# Substitutions in a minibinder against a Mucilaginibacter DUF4142 protein

The target is a DUF4142 domain-containing protein from Mucilaginibacter.

Target sequence: MKINKNYPMKKLKTYYMVSFALVALSSACSGSKNEPDTQHYILSKHDKLMLKGEQAMTIKMQLDTLQLSHITFDDPGSDTIRLAEEKNVVRSSLIKADETMEDWMHQYKADYKGNSTDETKAYFDTEADKLNKLDGLYDKAITEADALLQKLHVPAANAVHNKENN

Starting binder sequence: SLEKIFERLEEIAEKYLPELREARGDEEKLFEILLRLFDEMIEAIDEDDDLSEEERALFKHFMQQGRRRTASEAFKTRIYDRERRRR

Computed backbone of the complex, before any changes:
């Protein structure tokens, strides 16, 4: 039997090419240069946080594909309701961390100049500290989500890499 | 059926093609348009009645990853352009 969907090959190819080109373009722009120490730290930390955010969103997808209905729960006040609430909480934490990252990218002023060298340095020190706190938000959300997935015996993104935990 | 969502995503992509064409050579504008494109595609995925929960999560994940990478490149482009324009 042949599935004959005469979907225009050109239109489907165009869609995939646009999506693929966007992904490839993003990957190709990851080069770095020596920058002033503070800006170098901020850009380096941003790149590491983007990788951690990719991990967080993969875990979110795992939570979104989790089929709690395949686990039999007979009591409405049981573990099912509590686990569903915990899933929603950790899912929201993953999303919140990623939204915080985007908000930071919108507000960060790479060309900030204060009234003095000290004011300018204080601005960038504060922005670096915001990224350190965001790192903590990601770590907390990932840890809680991984713990939930392990409790349900579902492979988490980090569970596959447990052997490489040095 | 996946045909409905593919047709909808294609419609969205075709809607943005004129804007993308006009923004040729303006990276900041191109990234802004692409972010709107991804946002609209994600919304269409959320609104589709025919997707299974697994299909919705997979389509959304793929679009969200593309969006995240576009946002990161837009951010880096703004940083790079401003450093180049320092007096």
């Amino acid at each position: 039997m042949k599935i004959n969907k005469n979907y225009p090959m050109k239109k489907l190819k165009t869609y995939y090419m646009v999506s693929f080109a966007l992904v490839a373009l993003s990957s190709a722009c990851s080069g770095s240069k020596n920058e002033p120490d503070t800006q170098h730290y901020i850009l380096s930390k941003h790149d590491k946080l983007m990788l951690k955010g990719e991990q967080a969103m993969t875990i979110k997808m795992q939570l979104d594909t989790l089929q709690l209905s395949h686990i039999t729960f007979d009591d409405p006040g049981s573990d099912t309701i509590r686990l569903a609430e915990e899933k929603n909480v950790v899912r929201s934490s993953l999303i919140k961390a990623d939204e915080t990252m985007e908000d930071w990218m919108h507000q960060y002023k790479a060309d900030y100049k204060g009234n003095s060298t000290d004011e300018t340095k204080a601005y960038f020190d504060t922005e670096a500290d915001k990224l350190n706190k965001l790192d903590g938000l990601y770590d907390k959300a990932i840890t809680e989500a991984d713990a939930l997935l392990q409790k349900l015996h579902v492979p988490a993104a980090n569970a596959v890499h447990n052997k490489e935990n040095n | 059926s996946l045909e409905k969502i593919f047709e909808r995503l294609e419609e969205i992509a075709e809607k943005y093609l004129p804007e993308l064409r006009e923004a040729r050579g303006d990276e900041e504008k191109l990234f802004e348009i692409l972010l709107r494109l991804f946002d609209e595609m994600i919304e269409a995925i959320d609104e589709d009645d025919d997707l299974s929960e697994e299909e919705r999560a997979l389509f959304k994940h793929f679009m969200q990853q593309g969006r995240r990478r576009t946002a990161s490149e837009a951010f880096k482009t703004r940083i790079y352009d401003r450093e180049r324009r320092r007096r």

All structures and binding outcomes described here are computed predictions, and none has been measured.

## R78->Y

In the prediction, the R78->Y variant looks like neither a better nor a worse binder than the starting design, which remains the working design. The arginine, on the binder's third helix, hydrogen-bonds to the backbone of target M105. In a shifted pose, tyrosine instead rests against target A110 and bonds to its backbone. One backbone hydrogen bond plausibly compensates for the other.

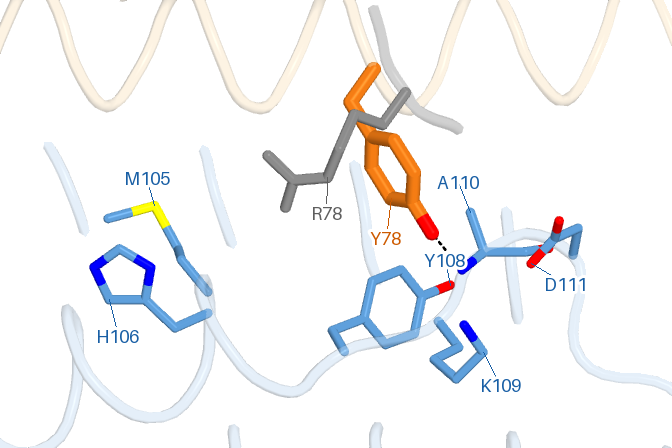
R78->Y near target M105, Y108 and A110, with the old side chain in gray, the new one in orange and target residues in blue. Only one of the repeated predictions is pictured each time, with dashes for its possible hydrogen bonds; only those that persist from model to model count as bonds in the text.

## R68->W

The R68->W variant is expected to bind the target more tightly than the working design, and it is carried forward. Further back along the same helix, the arginine lies against target M50, G53, E54 and D98, forming a salt bridge with D98 and a hydrogen bond to the M50 backbone.

Tryptophan gives up the salt bridge but keeps the hydrogen bond and the packing, and it also reaches target M57 and M101. Binder H61 gains contact with M57 as well. This methionine-rich surface seems to suit a broad aromatic ring, whose NH can still donate a hydrogen bond, better than a flexible, charged side chain.

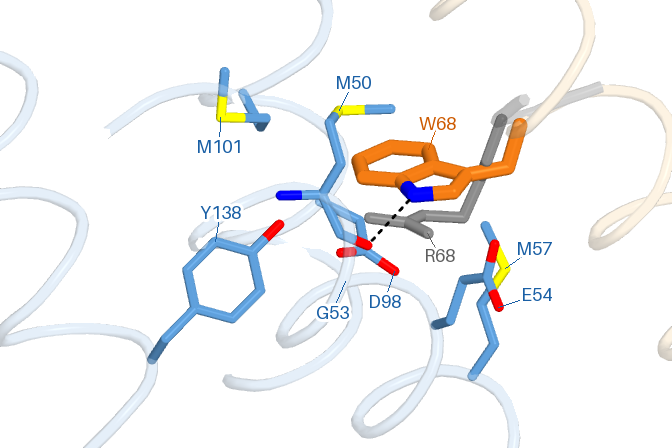
R68->W among target M50, G53, E54, M57, D98 and M101.

## F75->G

Against the working design, F75->G is predicted to give a far poorer binder, and it is discarded. The phenylalanine, also on the third helix, nestles among target H46, W104, M105 and Y108. The glycine variant cannot be placed reliably on the target, so its contacts are unknown. The likely cost is the loss of the ring from a largely aromatic pocket, although glycine may also destabilize the helix.

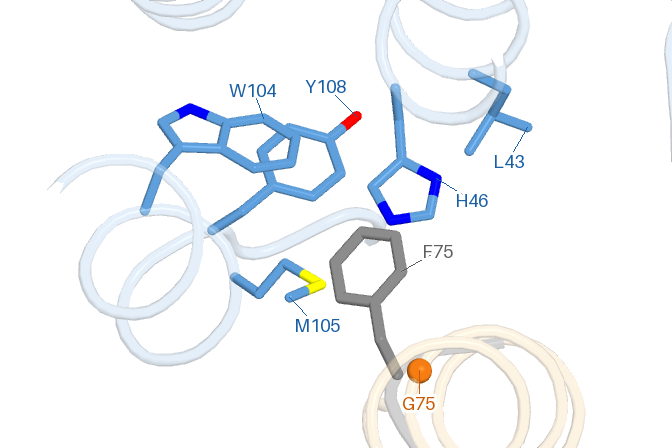
F75->G, with the variant laid onto the earlier design's pose, beside target H46, W104, M105 and Y108.

## K76->L

K76->L, within the binding helix, has a neutral influence on modelled binding and is not retained. Lysine forms a salt bridge with target D47, whereas leucine leans on target H46. The binder also moves, bringing its E10 against target K13 and its E14 into a salt bridge with that lysine. Either the original charge pair contributes little or the new contacts offset its loss.

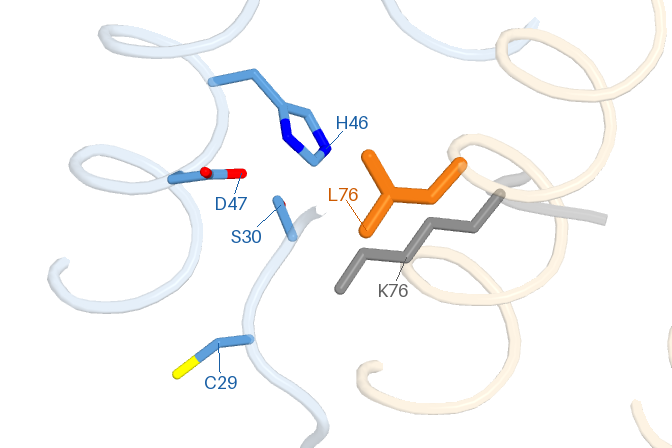
K76->L with target C29, S30, H46 and D47.

## W68->V

There is reason to expect that W68->V weakens binding, so the working design keeps its tryptophan. Valine still touches target M57, but it loses the packing on M50, G53, E54, D98 and M101, along with the backbone hydrogen bond. Hydrophobicity alone appears insufficient here, since a short, branched side chain can neither span this surface nor donate to the backbone.

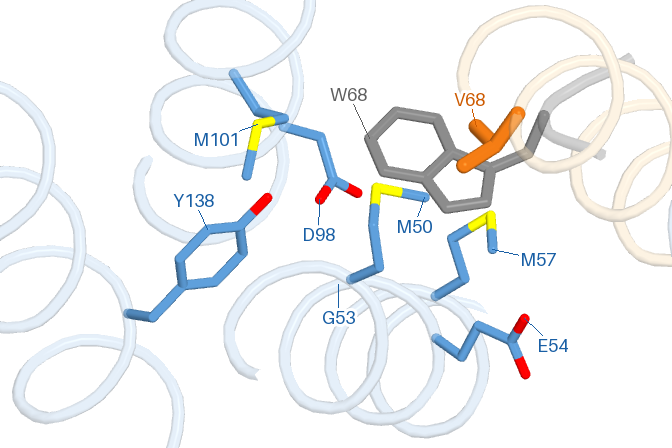
W68->V among target M50, G53, E54, M57, D98 and M101.

## E73->A

Relative to the working design, E73->A probably binds about the same, according to the prediction, and is not adopted. This third-helix glutamate only grazes target L25 and S26, and alanine makes similarly faint contact with target C29. Neither side chain seems to supply much of the interface.

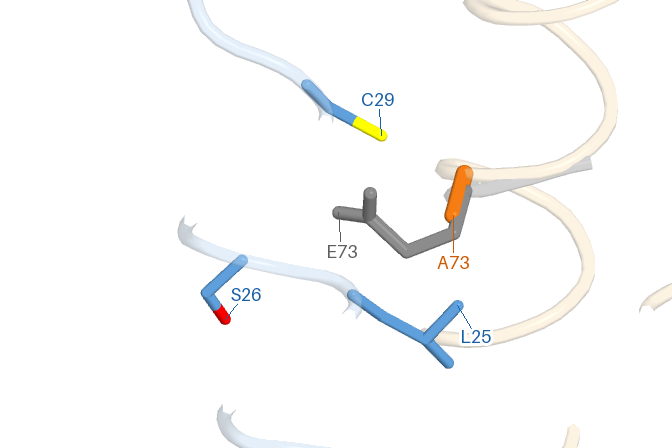
E73->A near target L25, S26 and C29.

## F75->V

As modelled, the F75->V variant looks like a far worse binder than the working design, and phenylalanine stays. Valine keeps contact with target M105 but no longer reaches H46, W104 or Y108. A new contact between binder W68 and target M105 does not make up the difference. Together with the glycine candidate, this suggests that the pocket needs a side chain large enough to meet its aromatic walls.

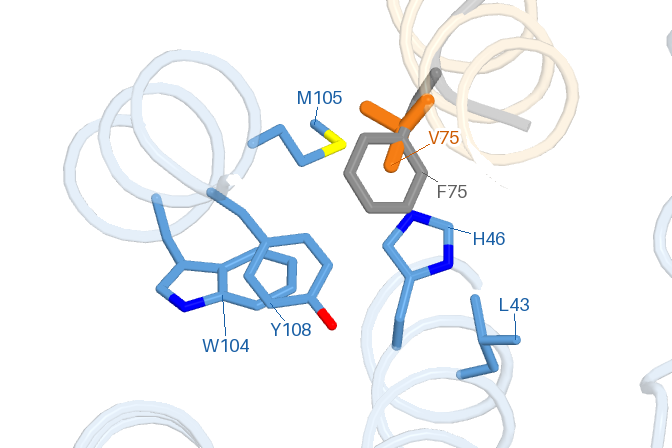
F75->V with target L43, H46, W104, M105 and Y108.

## R82->E

The R82->E variant should, by prediction, bind more tightly, and it becomes the working design, with W68 retained. Toward the end of the third helix, the arginine lies against target D111 and forms a salt bridge with it. Glutamate touches target A110 and D111 and hydrogen-bonds to the A110 backbone, while placing its negative charge close to that of D111.

Taken alone, that pairing would be unfavorable. However, the pose changes: binder R85 takes over the salt bridge to D111, binder R86 hydrogen-bonds to target Q39, and binder K76 settles against target L43. The gain may therefore come from the rearrangement as a whole, which appears to outweigh the local repulsion.

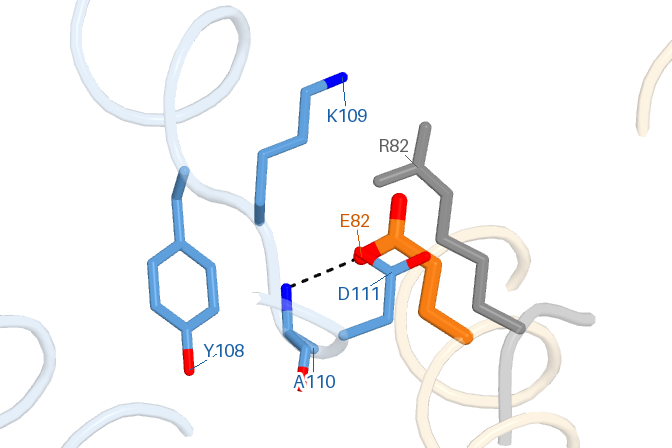
R82->E beside target Y108, K109, A110 and D111.

## R69->T

Against the new working design, R69->T is predicted to leave binding essentially unchanged, and it is set aside. The arginine, next to binder W68, rests on target E54 and pairs with its charge, while threonine finds no lasting partner. The binder repositions, so that its Y80 meets target C29 and its K76 leaves target L43. The salt bridge seems dispensable, perhaps because water competes well for such charges.

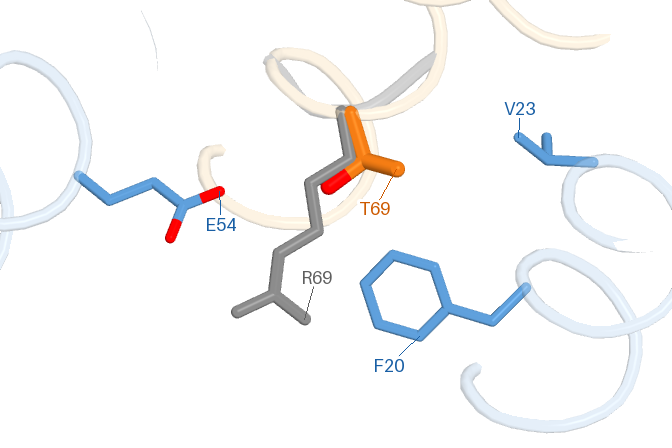
R69->T, with the old binder laid onto the new pose, near target F20, V23 and E54.

## E83->K

E83->K, late in the binding helix, neither favors nor disfavors computed binding, and the working design stands. Glutamate only brushes target Q39 and A110, whereas lysine forms a salt bridge with target E35. In the altered pose, binder L58 loses contact with target M61, and binder K76 with target L43. These losses may cancel whatever the new charge pair offers.

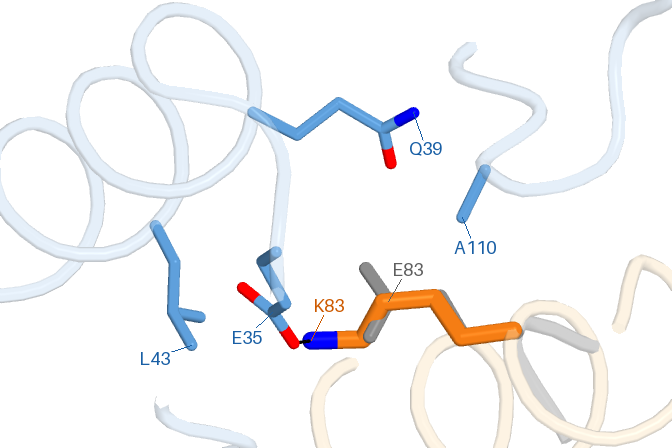
E83->K, with the old binder laid onto the new pose, near target E35, Q39, L43 and A110.

## R78->L

R78->L can be expected to make binding weaker, and it is rejected. In the working design, the arginine hydrogen-bonds to the backbone of target M105 and Y108. Leucine's side chain cannot form such bonds and holds no stable contact with the target, although the pose shifts and binder A57 meets target D64. Tyrosine, tolerated here in the starting design, did make a backbone hydrogen bond, so the position appears to reward a long side chain with a polar tip.

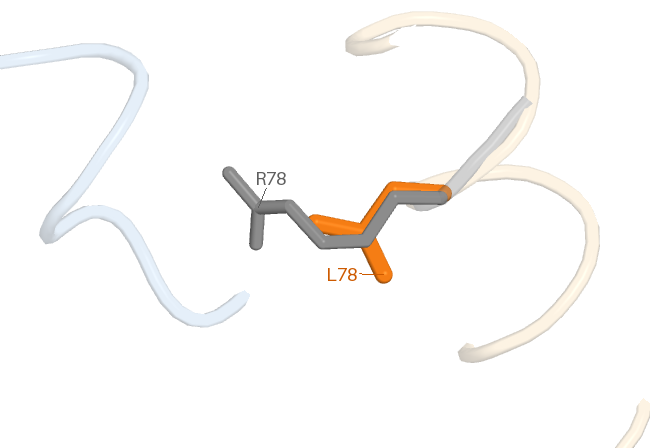
R78->L, with the old binder laid onto the new pose and no target residue close enough to be drawn.

## Q65->N

Relative to the working design, Q65->N is predicted to bind about equally well, and it is not kept. Both amides sit on the third helix at the margin of target E54 and M57. The pose adjusts, and packing is lost between binder R69 and target E54 and between binder K76 and target L43, without apparent cost. Shortening a side chain that was scarcely engaged seems to matter little.

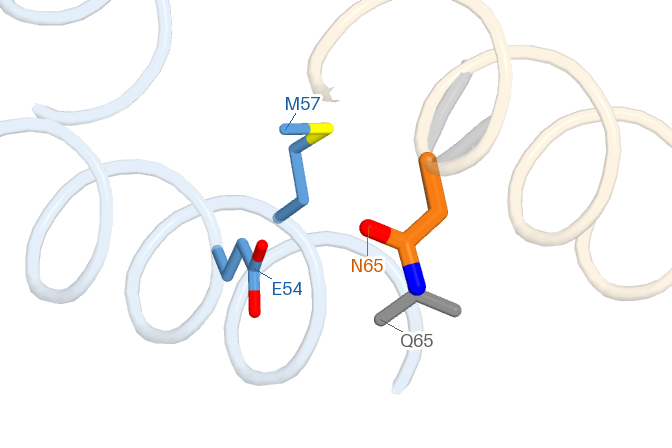
Q65->N, with the old binder laid onto the new pose, beside target E54 and M57.

## E54->S

The modelled E54->S variant looks no better and no worse than the working design, which is retained. The binder's own E54, early in the third helix, lies against target T65, which the shorter serine hardly reaches. Contacts between binder L58 and target M61 and between binder K76 and target L43 also disappear. These interactions appear to carry little weight.

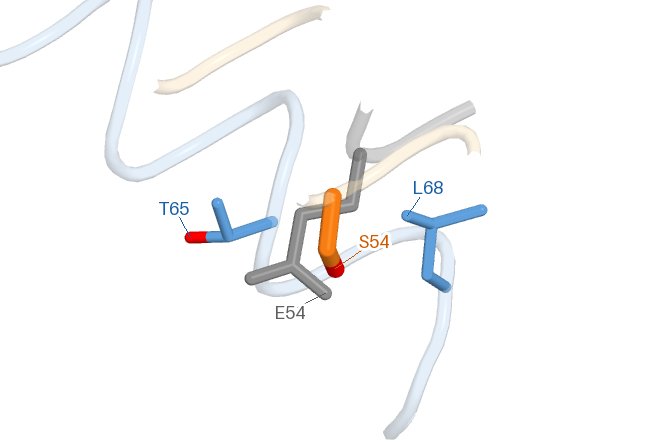
Binder E54->S near target T65 and L68.

## F75->W

The F75->W variant is expected to bind about as well as the working design, so phenylalanine remains. Tryptophan preserves the packing on target H46, W104, M105 and Y108, extends to L43 and hydrogen-bonds to the M105 backbone. Elsewhere, binder R86 gains contact with target K113, while binder K76 loses target L43. Unlike glycine and valine, either aromatic residue seems to fill the pocket adequately, and the added contacts bring no clear benefit.

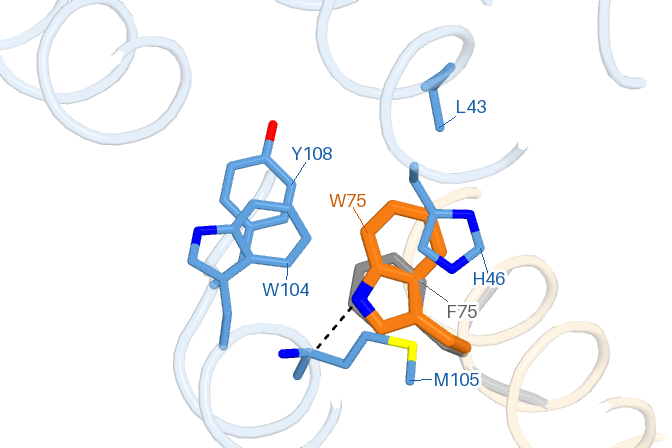
F75->W, with the old binder laid onto the new pose, among target L43, H46, W104, M105 and Y108.

## I79->Y

Against the working design, I79->Y is predicted to yield a poorer binder, and it is not carried forward. Isoleucine, a helical turn beyond binder F75, fits against target Y108 and A110. Tyrosine keeps A110 but exchanges Y108 for target L43 and a hydrogen bond to the backbone of target Q39. Binder Y80 also meets L43.

Meanwhile, binder R78 loses its hydrogen bond to the target Y108 backbone, and binder R86 loses its bond to target Q39. The bulkier ring may thus gain its own contacts at the expense of more useful ones nearby.

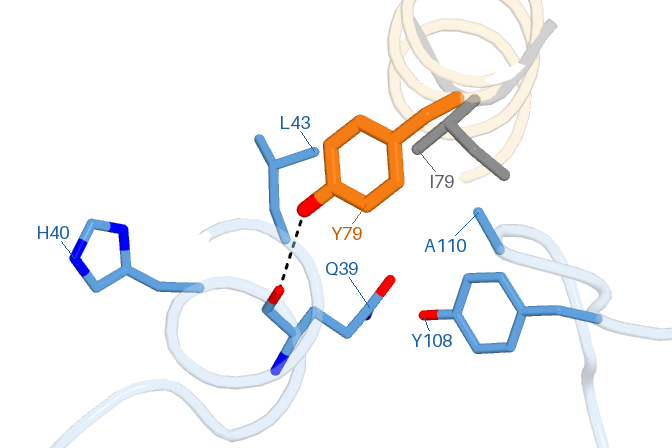
I79->Y with target Q39, H40, L43, Y108 and A110.

## R68->W and R82->E together

The best design overall carries R68->W and R82->E. It is predicted to bind far better than the starting design, and its interface is modelled with confidence.

Final binder sequence: SLEKIFERLEEIAEKYLPELREARGDEEKLFEILLRLFDEMIEAIDEDDDLSEEERALFKHFMQQGRWRTASEAFKTRIYDEERRRR

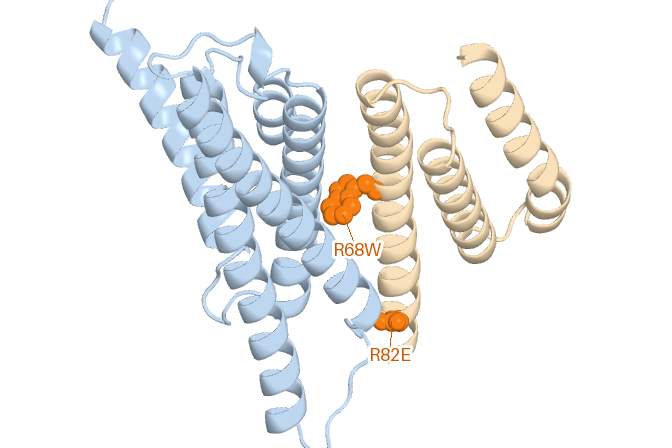
The whole final complex, with the target in pale blue, the binder in pale orange and the substituted side chains, W68 and E82, as orange spheres.

## What the target wants from a binder

The predictions favor a binder helix that lies along the target's helices and reaches its Y108 to D111 loop, anchored by large aromatic side chains at binder positions 68 and 75. At 68, tryptophan fares better than arginine or valine, apparently because it covers target M50, M57 and M101 while bonding to the backbone. At 75, either phenylalanine or tryptophan suits the pocket formed by target H46, W104, M105 and Y108. Shrinking this residue to valine or glycine brings the largest predicted losses.

Near the target loop, the predictions favor a side chain able to hydrogen-bond to the backbone at binder position 78, such as arginine, and the compact hydrophobic isoleucine at 79. They disfavor leucine at the former and tyrosine at the latter. Glutamate is preferred to arginine at 82, in a setting where binder R85 can pair with target D111 and binder R86 can reach target Q39.

The substitutions tried at binder positions 54, 65, 69, 73, 76 and 83 make little predicted difference, even where they add or remove a salt bridge. On this surface, the predictions favor aromatic packing and well-placed backbone hydrogen bonds over individual charge pairs.